The target was the group-specific protein from Bacillus: MKGEVINMPPKPPKPKGPQTLSTGILRRHSNVVFITVDVMNVDPNNVHSVAVQMFDWSSNLPVVIPLLTPSIQFVSPNQAVFFFSDSLPLNLRVYEVRIVHPGDEDVVINVSGISGNPIFDPKEVDTVLQHDLVKLKLE

The starting antibody Fv, numbered sequentially along each chain, was: VH: QVQLVQSGAEVKKPGASVKVSCKAFGYTFTTYYIHWVRQAPGQGLEWVGWINTYSGNTNYAQKFQGRVTMTRDTSISTAYMELSRLRSDDTAVYYCARQAPISDITNYFAYWGQGTMVTVSS VL: DIQMTQSPSSVSASVGDRVTIACRASQSFDNELNWYQQRPGKAPQLLIYAASTLQSGVPSRFSGSGSGTDFTLTINSLQPEDFATYYCQQTAEMPYTFGGGTKLEIK

The predicted pose of the binder on its target:
């Protein structure tokens, strides 16, 4: 019989769960003073958690790069959050950005290296878009 | 050592507002979220919300939307929670807690303030 | 919202006993489950995070296990200082939620 309204719930997300993504080692452009991670959440309903670590590999071993921002941040529906490194030491030559991505397609994350005052200009060679990030299998 | 020190106890009448402070010591204040949790006398723990101490962005449990405001003053490493239009069932101890560090897999609260008793009575 | 149901609500036990406290989630998650101890008049203290990881400085008689919806805190060989209230907490999604608590009393 026609006329019954079926209230279909939203299709449940197919969560992969959090994924650890990496830029791999990037060679620092000489003008880069800060590393940024820019997070966009276009999920209209859910808050998502994003974690970021940054490593200096110049000694052939990973050394944590301090952040100016919280290293775990929550991004509310239809909002953005931004991670910033502290000013990079002069002797830092190569680095990695490691991101714990929530696994939701509505969360998009890009990495940029930016110059300092007065321009704060992003450098193309230090920019990694999300589709170029590498999934790590960490234990 | 990491320490969170809260303001003293408050007694308020229904309809008033209260503002509780939480001063951070022993770490860089803007690198960790502050969460607020309350506990009514003889009752369990209830999460109120968080503040991103760097940006000032906040998130509140639905129950408190429209009545709670969380702020911070980075120059004195202090977070605030203000609860307005108080009613008797807002009587509780209010805690601030620091978010877990980056390297851990999950969030947890290892550092808590001592609590601030807020009593709402006519 | 994920509701956390904690059982028992209270338990009487003697020094030296083994006690197990259960916490059940209304929705499955991985291991984002914490245990806190609270003594009267004091702030909660973290015992265990990530279901089974013991916080620094917490005695080894405390242990946690579980995943999904069913989690347990076990206290082996109770000590006098263990008589307190215990809370589980999920941090898998906001709002973060706590169990109703388990009061551990001396017999």

All structures and binding outcomes described here were predicted by computation, and none was measured in an experiment.

## Variant 1: heavy Gln99 and Ile102

Introducing heavy Gln99Asp + Ile102Lys decreased the binder's predicted affinity for the target. The changes put two opposite charges into CDR-H3. Neither the starting design nor the variant could be placed reliably on the target, so no contact explained the decline. The starting design remained the current lead.

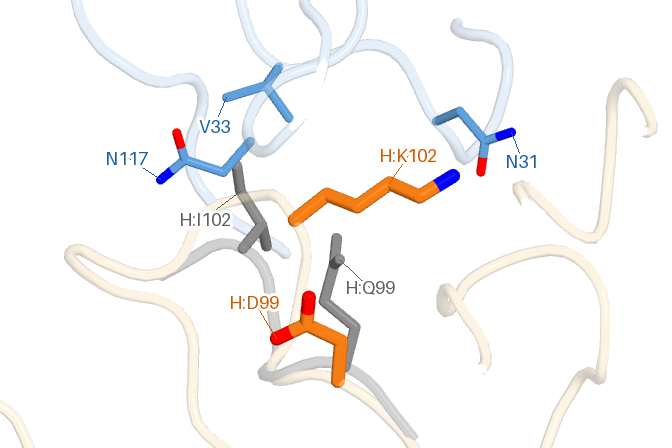
Heavy Gln99Asp + Ile102Lys near target Asn31, Val33 and Asn117, with the old binder laid onto the new pose (old side chains gray, new ones orange, target residues blue). Dashes in these pictures mark polar contacts in a single prediction; the text goes by what most predictions agree on, which may be fewer bonds.

## Variant 2: heavy Tyr33 and Ile102

Carrying heavy Tyr33Phe + Ile102Ser, the binder was predicted to bind less readily. CDR-H1 lost a hydroxyl group, and CDR-H3 traded a branched hydrocarbon for a small polar side chain. The binding geometry stayed uncertain, and neither change was kept.

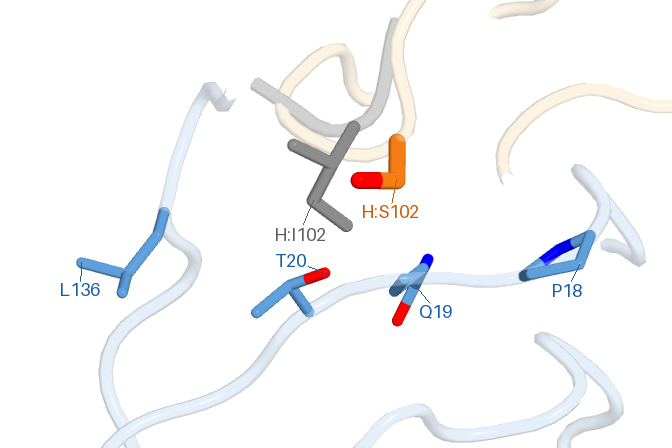
Heavy Ile102Ser near target Pro18, Gln19, Thr20 and Leu136, with the old binder laid onto the new pose.

## Variant 3: heavy Thr31 and Tyr54

Following heavy Thr31Gly + Tyr54Lys, the target was expected to be bound less well than by the current lead. The pair removed a side chain from CDR-H1 and replaced an aromatic ring in CDR-H2 with a flexible cation. With no dependable interface before or after, the cause remained open.

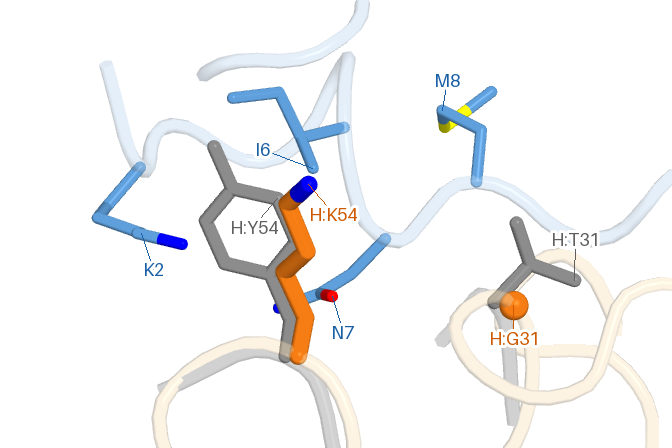
Heavy Thr31Gly + Tyr54Lys near target Lys2, Ile6, Asn7 and Met8, with the old binder superposed on the new pose.

## Variant 4: heavy Asn52 and Asn107

When introduced into this binder, heavy Asn52Phe + Asn107Met impaired predicted binding. Amides in CDR-H2 and CDR-H3 gave way to larger hydrophobic groups. The added nonpolar surface produced no well-defined complex, and the variant was set aside.

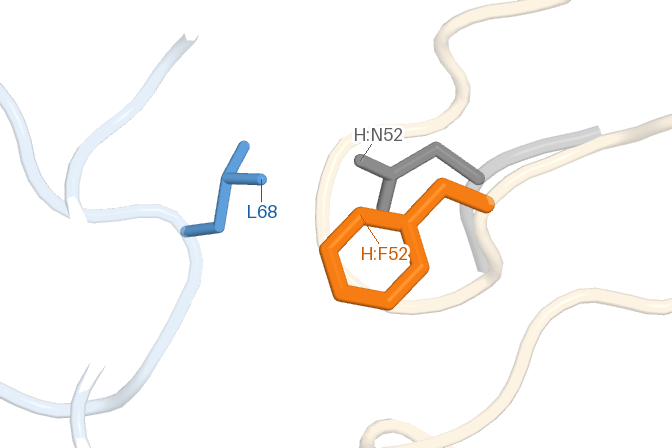
Heavy Asn52Phe near target Leu68, with the old binder laid onto the new pose.

## Variant 5: heavy Ala100 and Asp104

Heavy Ala100Gly + Asp104Gly sent predicted binding sharply up relative to the current lead. The binder now adopted a definite position, yet neither CDR-H3 glycine supplied much contact. Gly100 had no consistent partner, and Gly104 only brushed target Ala51 and Ile72.

The benefit was therefore probably indirect. Glycine permits backbone angles that other residues disfavor, which may have let neighboring heavy Ile102 settle against the target's strands. Removing the aspartate may also have avoided the cost of bringing a charge near a nonpolar surface. The two contributions could not be separated, and both changes entered the current lead.

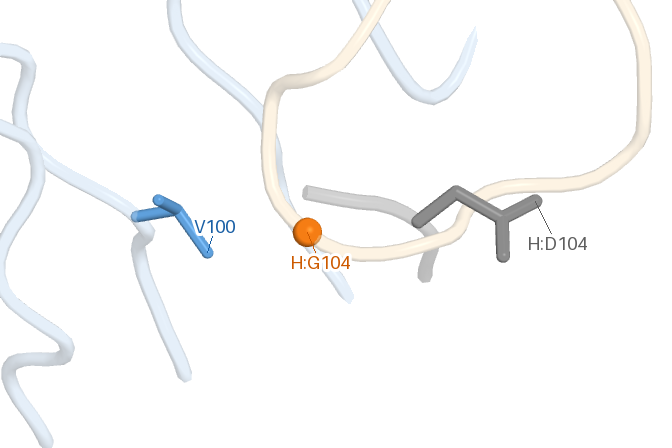
Heavy Asp104Gly near target Val100, with the old binder superposed on the new pose.

## Variant 6: heavy Thr31 and Ile102

Introducing heavy Thr31Asn + Ile102Lys greatly decreased predicted affinity. In the current lead, Thr31 skimmed the target loop from Leu67 to Ser71, while Ile102 rested against target Ala51, Gln53 and Ile72. The variant had no reliable placement. Lysine plausibly suited that largely nonpolar patch poorly, although the asparagine may have shared the blame.

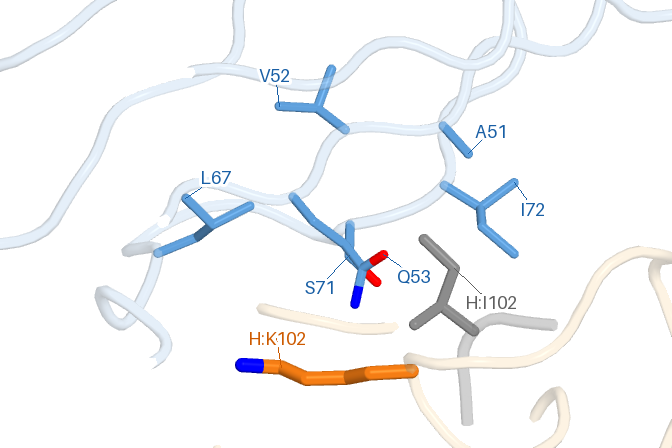
Heavy Ile102Lys near target Ala51, Gln53, Ser71 and Ile72, with the variant laid onto the earlier design's pose.

## Variant 7: heavy Tyr33 and Tyr54

With heavy Tyr33Met + Tyr54Leu, the binder was modelled as binding far less readily. Tyr33 had lain against target Pro70, Gln73 and Phe74 and hydrogen-bonded to the Phe74 backbone. Heavy Tyr54 had covered target Leu68, Thr69, Pro70 and Phe84. Both replacements were hydrophobic, yet the complex became ill-defined, suggesting that ring shape or the hydroxyl mattered in at least one position.

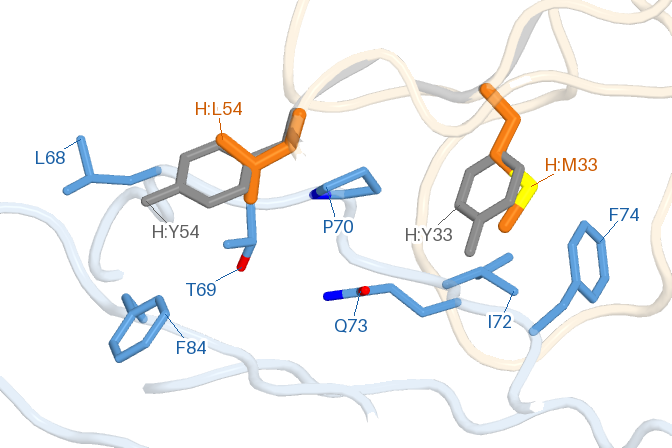
Heavy Tyr33Met + Tyr54Leu near target Leu68, Pro70, Gln73, Phe74 and Phe84, with the variant superposed on the earlier pose.

## Variant 8: heavy Asn52 and light Met94

After heavy Asn52Thr + light Met94Leu, the target was predicted to be held much more weakly than by the current lead. Asn52 had formed a hydrogen bond with target Gln73, and Met94, in CDR-L3, had leaned on target Val47 and Phe74. No trustworthy arrangement survived. Threonine may have been too short for the bond, or branched leucine may have fitted less well than pliable methionine.

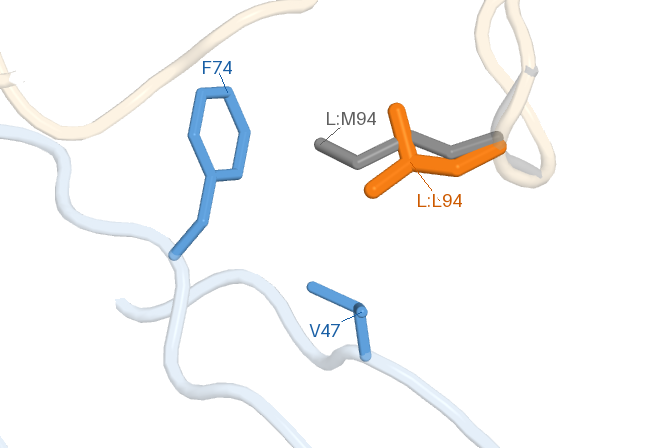
Light Met94Leu near target Val47 and Phe74, with the variant laid onto the earlier pose.

## Variant 9: heavy Thr31 and Gly104

Once placed in the binder, heavy Thr31Gly + Gly104Asp severely impaired computed binding. The old contacts had been glancing ones, with target Leu67 to Ser71 for the threonine and target Ala51 and Ile72 for the glycine. Even so, the variant lost its defined position. The returning aspartate may have disturbed CDR-H3, but its effect was entangled with the loss of threonine.

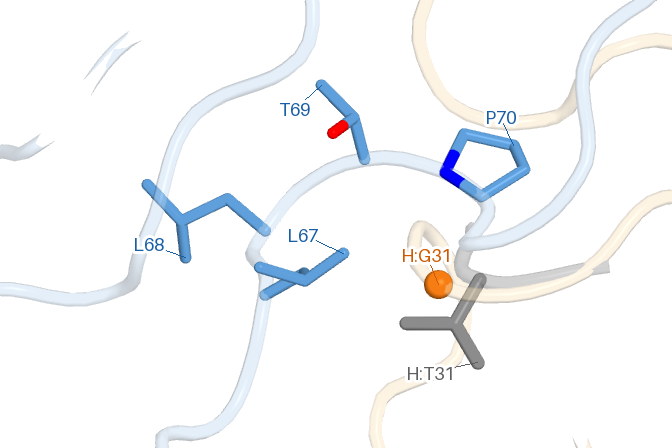
Heavy Thr31Gly beside target Leu67, Leu68, Thr69 and Pro70.

## Variant 10: heavy Gly104 and light Leu33

Heavy Gly104Asp + light Leu33Phe brought predicted binding down relative to the current lead. The aspartate made no persistent contact, giving up the glycine's faint touch on target Ala51 and Ile72. Light residue 33, in CDR-L1, did not engage the target in either form. So small a difference in contacts explained little, and an effect on loop shape was possible at either site.

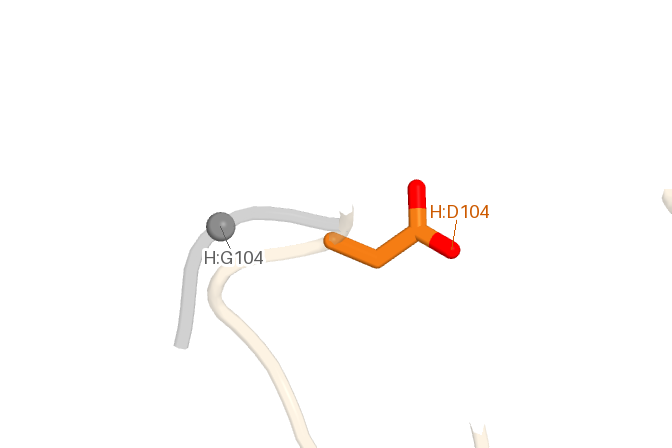
Heavy Gly104Asp, with the old binder laid onto the new pose and no target residue close enough to be drawn.

## Variant 11: heavy His35 and Gln99

Introducing heavy His35Ala + Gln99Leu decreased predicted affinity by a wide margin. Both original side chains had pressed against target Phe74, and the variant could no longer be positioned with confidence. Cutting histidine back to alanine may have opened a gap beside that ring, although this pair alone could not show which change was responsible.

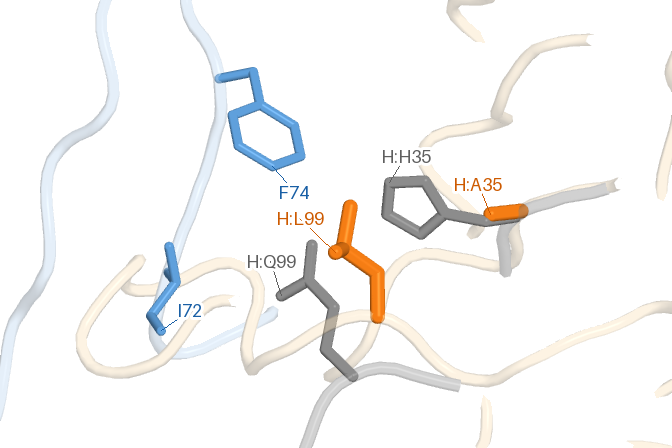
Heavy His35Ala + Gln99Leu near target Ile72 and Phe74, with the variant superposed on the earlier pose.

## Variant 12: heavy Tyr54 and Asn107

Bearing heavy Tyr54Lys + Asn107Pro, the binder was expected to bind much less readily. The tyrosine had covered target Leu68 to Pro70 and Phe84, and the asparagine had adjoined target Phe74. The variant's own contacts were unresolved. Lysine offered no flat face for the target loop, while proline removed a backbone NH and restricted CDR-H3, and either could have done the damage.

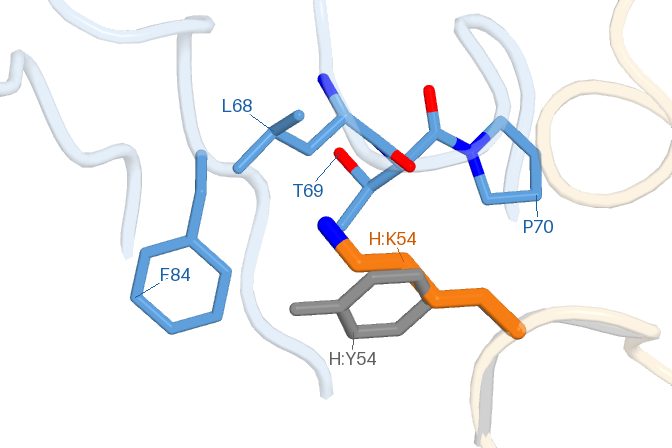
Heavy Tyr54Lys near target Leu68, Thr69, Pro70 and Phe84, with the variant laid onto the earlier pose.

## Variant 13: heavy Ile105 and light Tyr96

Following heavy Ile105Val + light Tyr96Phe, the target was predicted to be bound better than by the current lead. Valine preserved the CDR-H3 packing against target Pro18 and Val100 but gave up the contact with Ser49. In CDR-L3, tyrosine had only grazed target Phe74, whereas phenylalanine sat against it. Shedding the hydroxyl may have let the rings meet more comfortably, though the valine may also have helped. Both changes were carried forward.

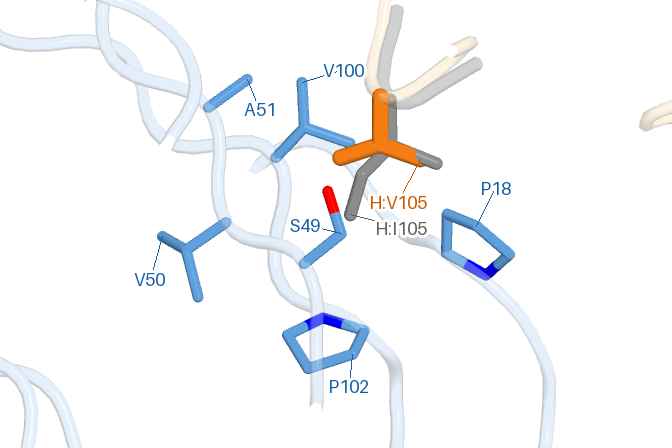
Heavy Ile105Val among target residues including Pro18, Ser49 and Val100.

## Variant 14: heavy Gln99

When introduced alone, heavy Gln99Leu improved predicted binding. In the current lead, glutamine scarcely reached target Ile72 and Phe74, but leucine nestled against both. A hydrocarbon of similar size probably matched these nonpolar strand residues better than an amide did. Elsewhere, heavy Thr31 gained a backbone-to-backbone hydrogen bond with target Ser71, and heavy Asn107 lost its packing against target Phe74.

This variant became the current lead. It also pointed to heavy His35Ala as the likelier liability in variant 11, although the two backgrounds differed.

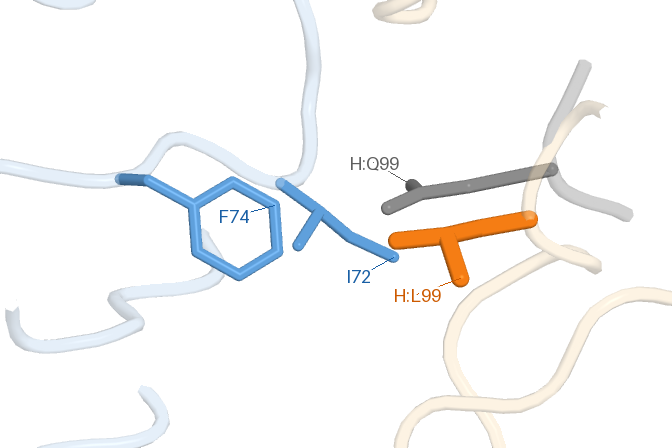
Heavy Gln99Leu beside target Ile72 and Phe74.

## Variant 15: heavy Leu99

Heavy Leu99Tyr took computed binding far below that of the current lead. Tyrosine still lay against target Ile72 and added a hydrogen bond to its backbone, but it lost leucine's contact with target Phe74. Heavy Asn107 resumed packing against that ring. These gains apparently could not offset a poorer fit of the larger side chain, and leucine was retained.

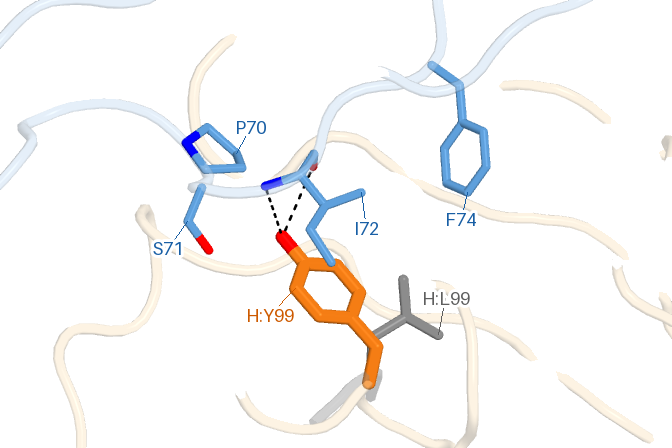
Heavy Leu99Tyr beside target Pro70, Ser71, Ile72 and Phe74.

## Variant 16: heavy Tyr54 and Gly104

Introducing heavy Tyr54Gly + Gly104Asp strongly decreased predicted affinity. The tyrosine's packing against target Leu68, Thr69 and Pro70 disappeared, as did the slight contact between heavy Gly104 and target Val100. Neither replacement found a steady partner. Uncovering the target loop was the more visible loss, but the aspartate may have added to the cost.

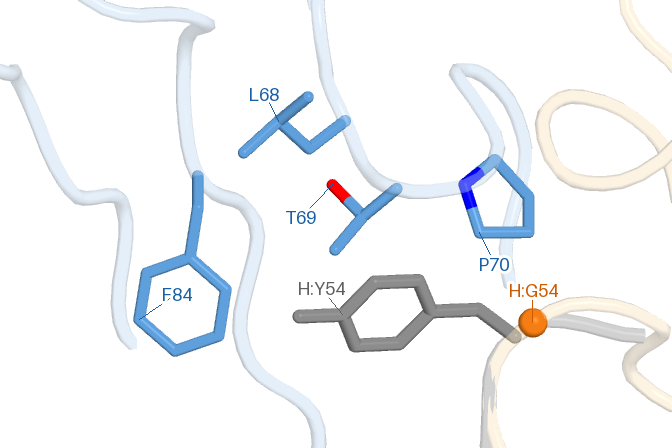
Heavy Tyr54Gly beside target Leu68, Thr69, Pro70 and Phe84.

## The resulting design

The best design was variant 14, which carried heavy Gln99Leu + Ala100Gly + Asp104Gly + Ile105Val together with light Tyr96Phe. It was predicted to bind far better than the starting design, through a confidently modelled interface.

Its sequence was: VH: QVQLVQSGAEVKKPGASVKVSCKAFGYTFTTYYIHWVRQAPGQGLEWVGWINTYSGNTNYAQKFQGRVTMTRDTSISTAYMELSRLRSDDTAVYYCARLGPISGVTNYFAYWGQGTMVTVSS VL: DIQMTQSPSSVSASVGDRVTIACRASQSFDNELNWYQQRPGKAPQLLIYAASTLQSGVPSRFSGSGSGTDFTLTINSLQPEDFATYYCQQTAEMPFTFGGGTKLEIK

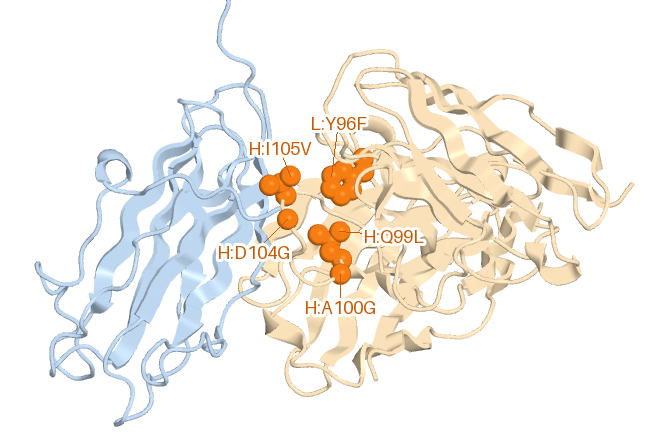
The whole final complex, with the target pale blue, the binder pale orange and the side chains that differ from the start as orange spheres.

## What the predictions favored

The predictions favored a largely aromatic and aliphatic enclosure for target Phe74, built from heavy Tyr33, His35, Trp50 and Leu99 with light Met94 and Phe96. The clearest preference was at heavy 99, the only position changed in isolation, where leucine outperformed both glutamine and tyrosine.

Around this center, the favored design laid the ring of heavy Tyr54 over target Leu68 to Pro70. It set branched hydrocarbons on the neighboring surface, with heavy Ile102 against target Ala51, Gln53, Ser71 and Ile72, and heavy Val105 against target Pro18 and Val100. Hydrogen bonds joined heavy Thr31 and Tyr33 to the target backbone at Ser71 and Phe74, and heavy Asn52 and Asn107 to target Gln73 and Ser49, respectively. The glycine pair at heavy 100 and 104 was favored despite offering little contact.

The predictions disfavored variants with aspartate at heavy 104, lysine or serine at heavy 102, or no ring at heavy 33, 35 or 54, although all of these warnings came from paired changes. Overall, they favored close nonpolar packing around target Ile72 and Phe74, supported by uncharged hydrogen-bonding groups.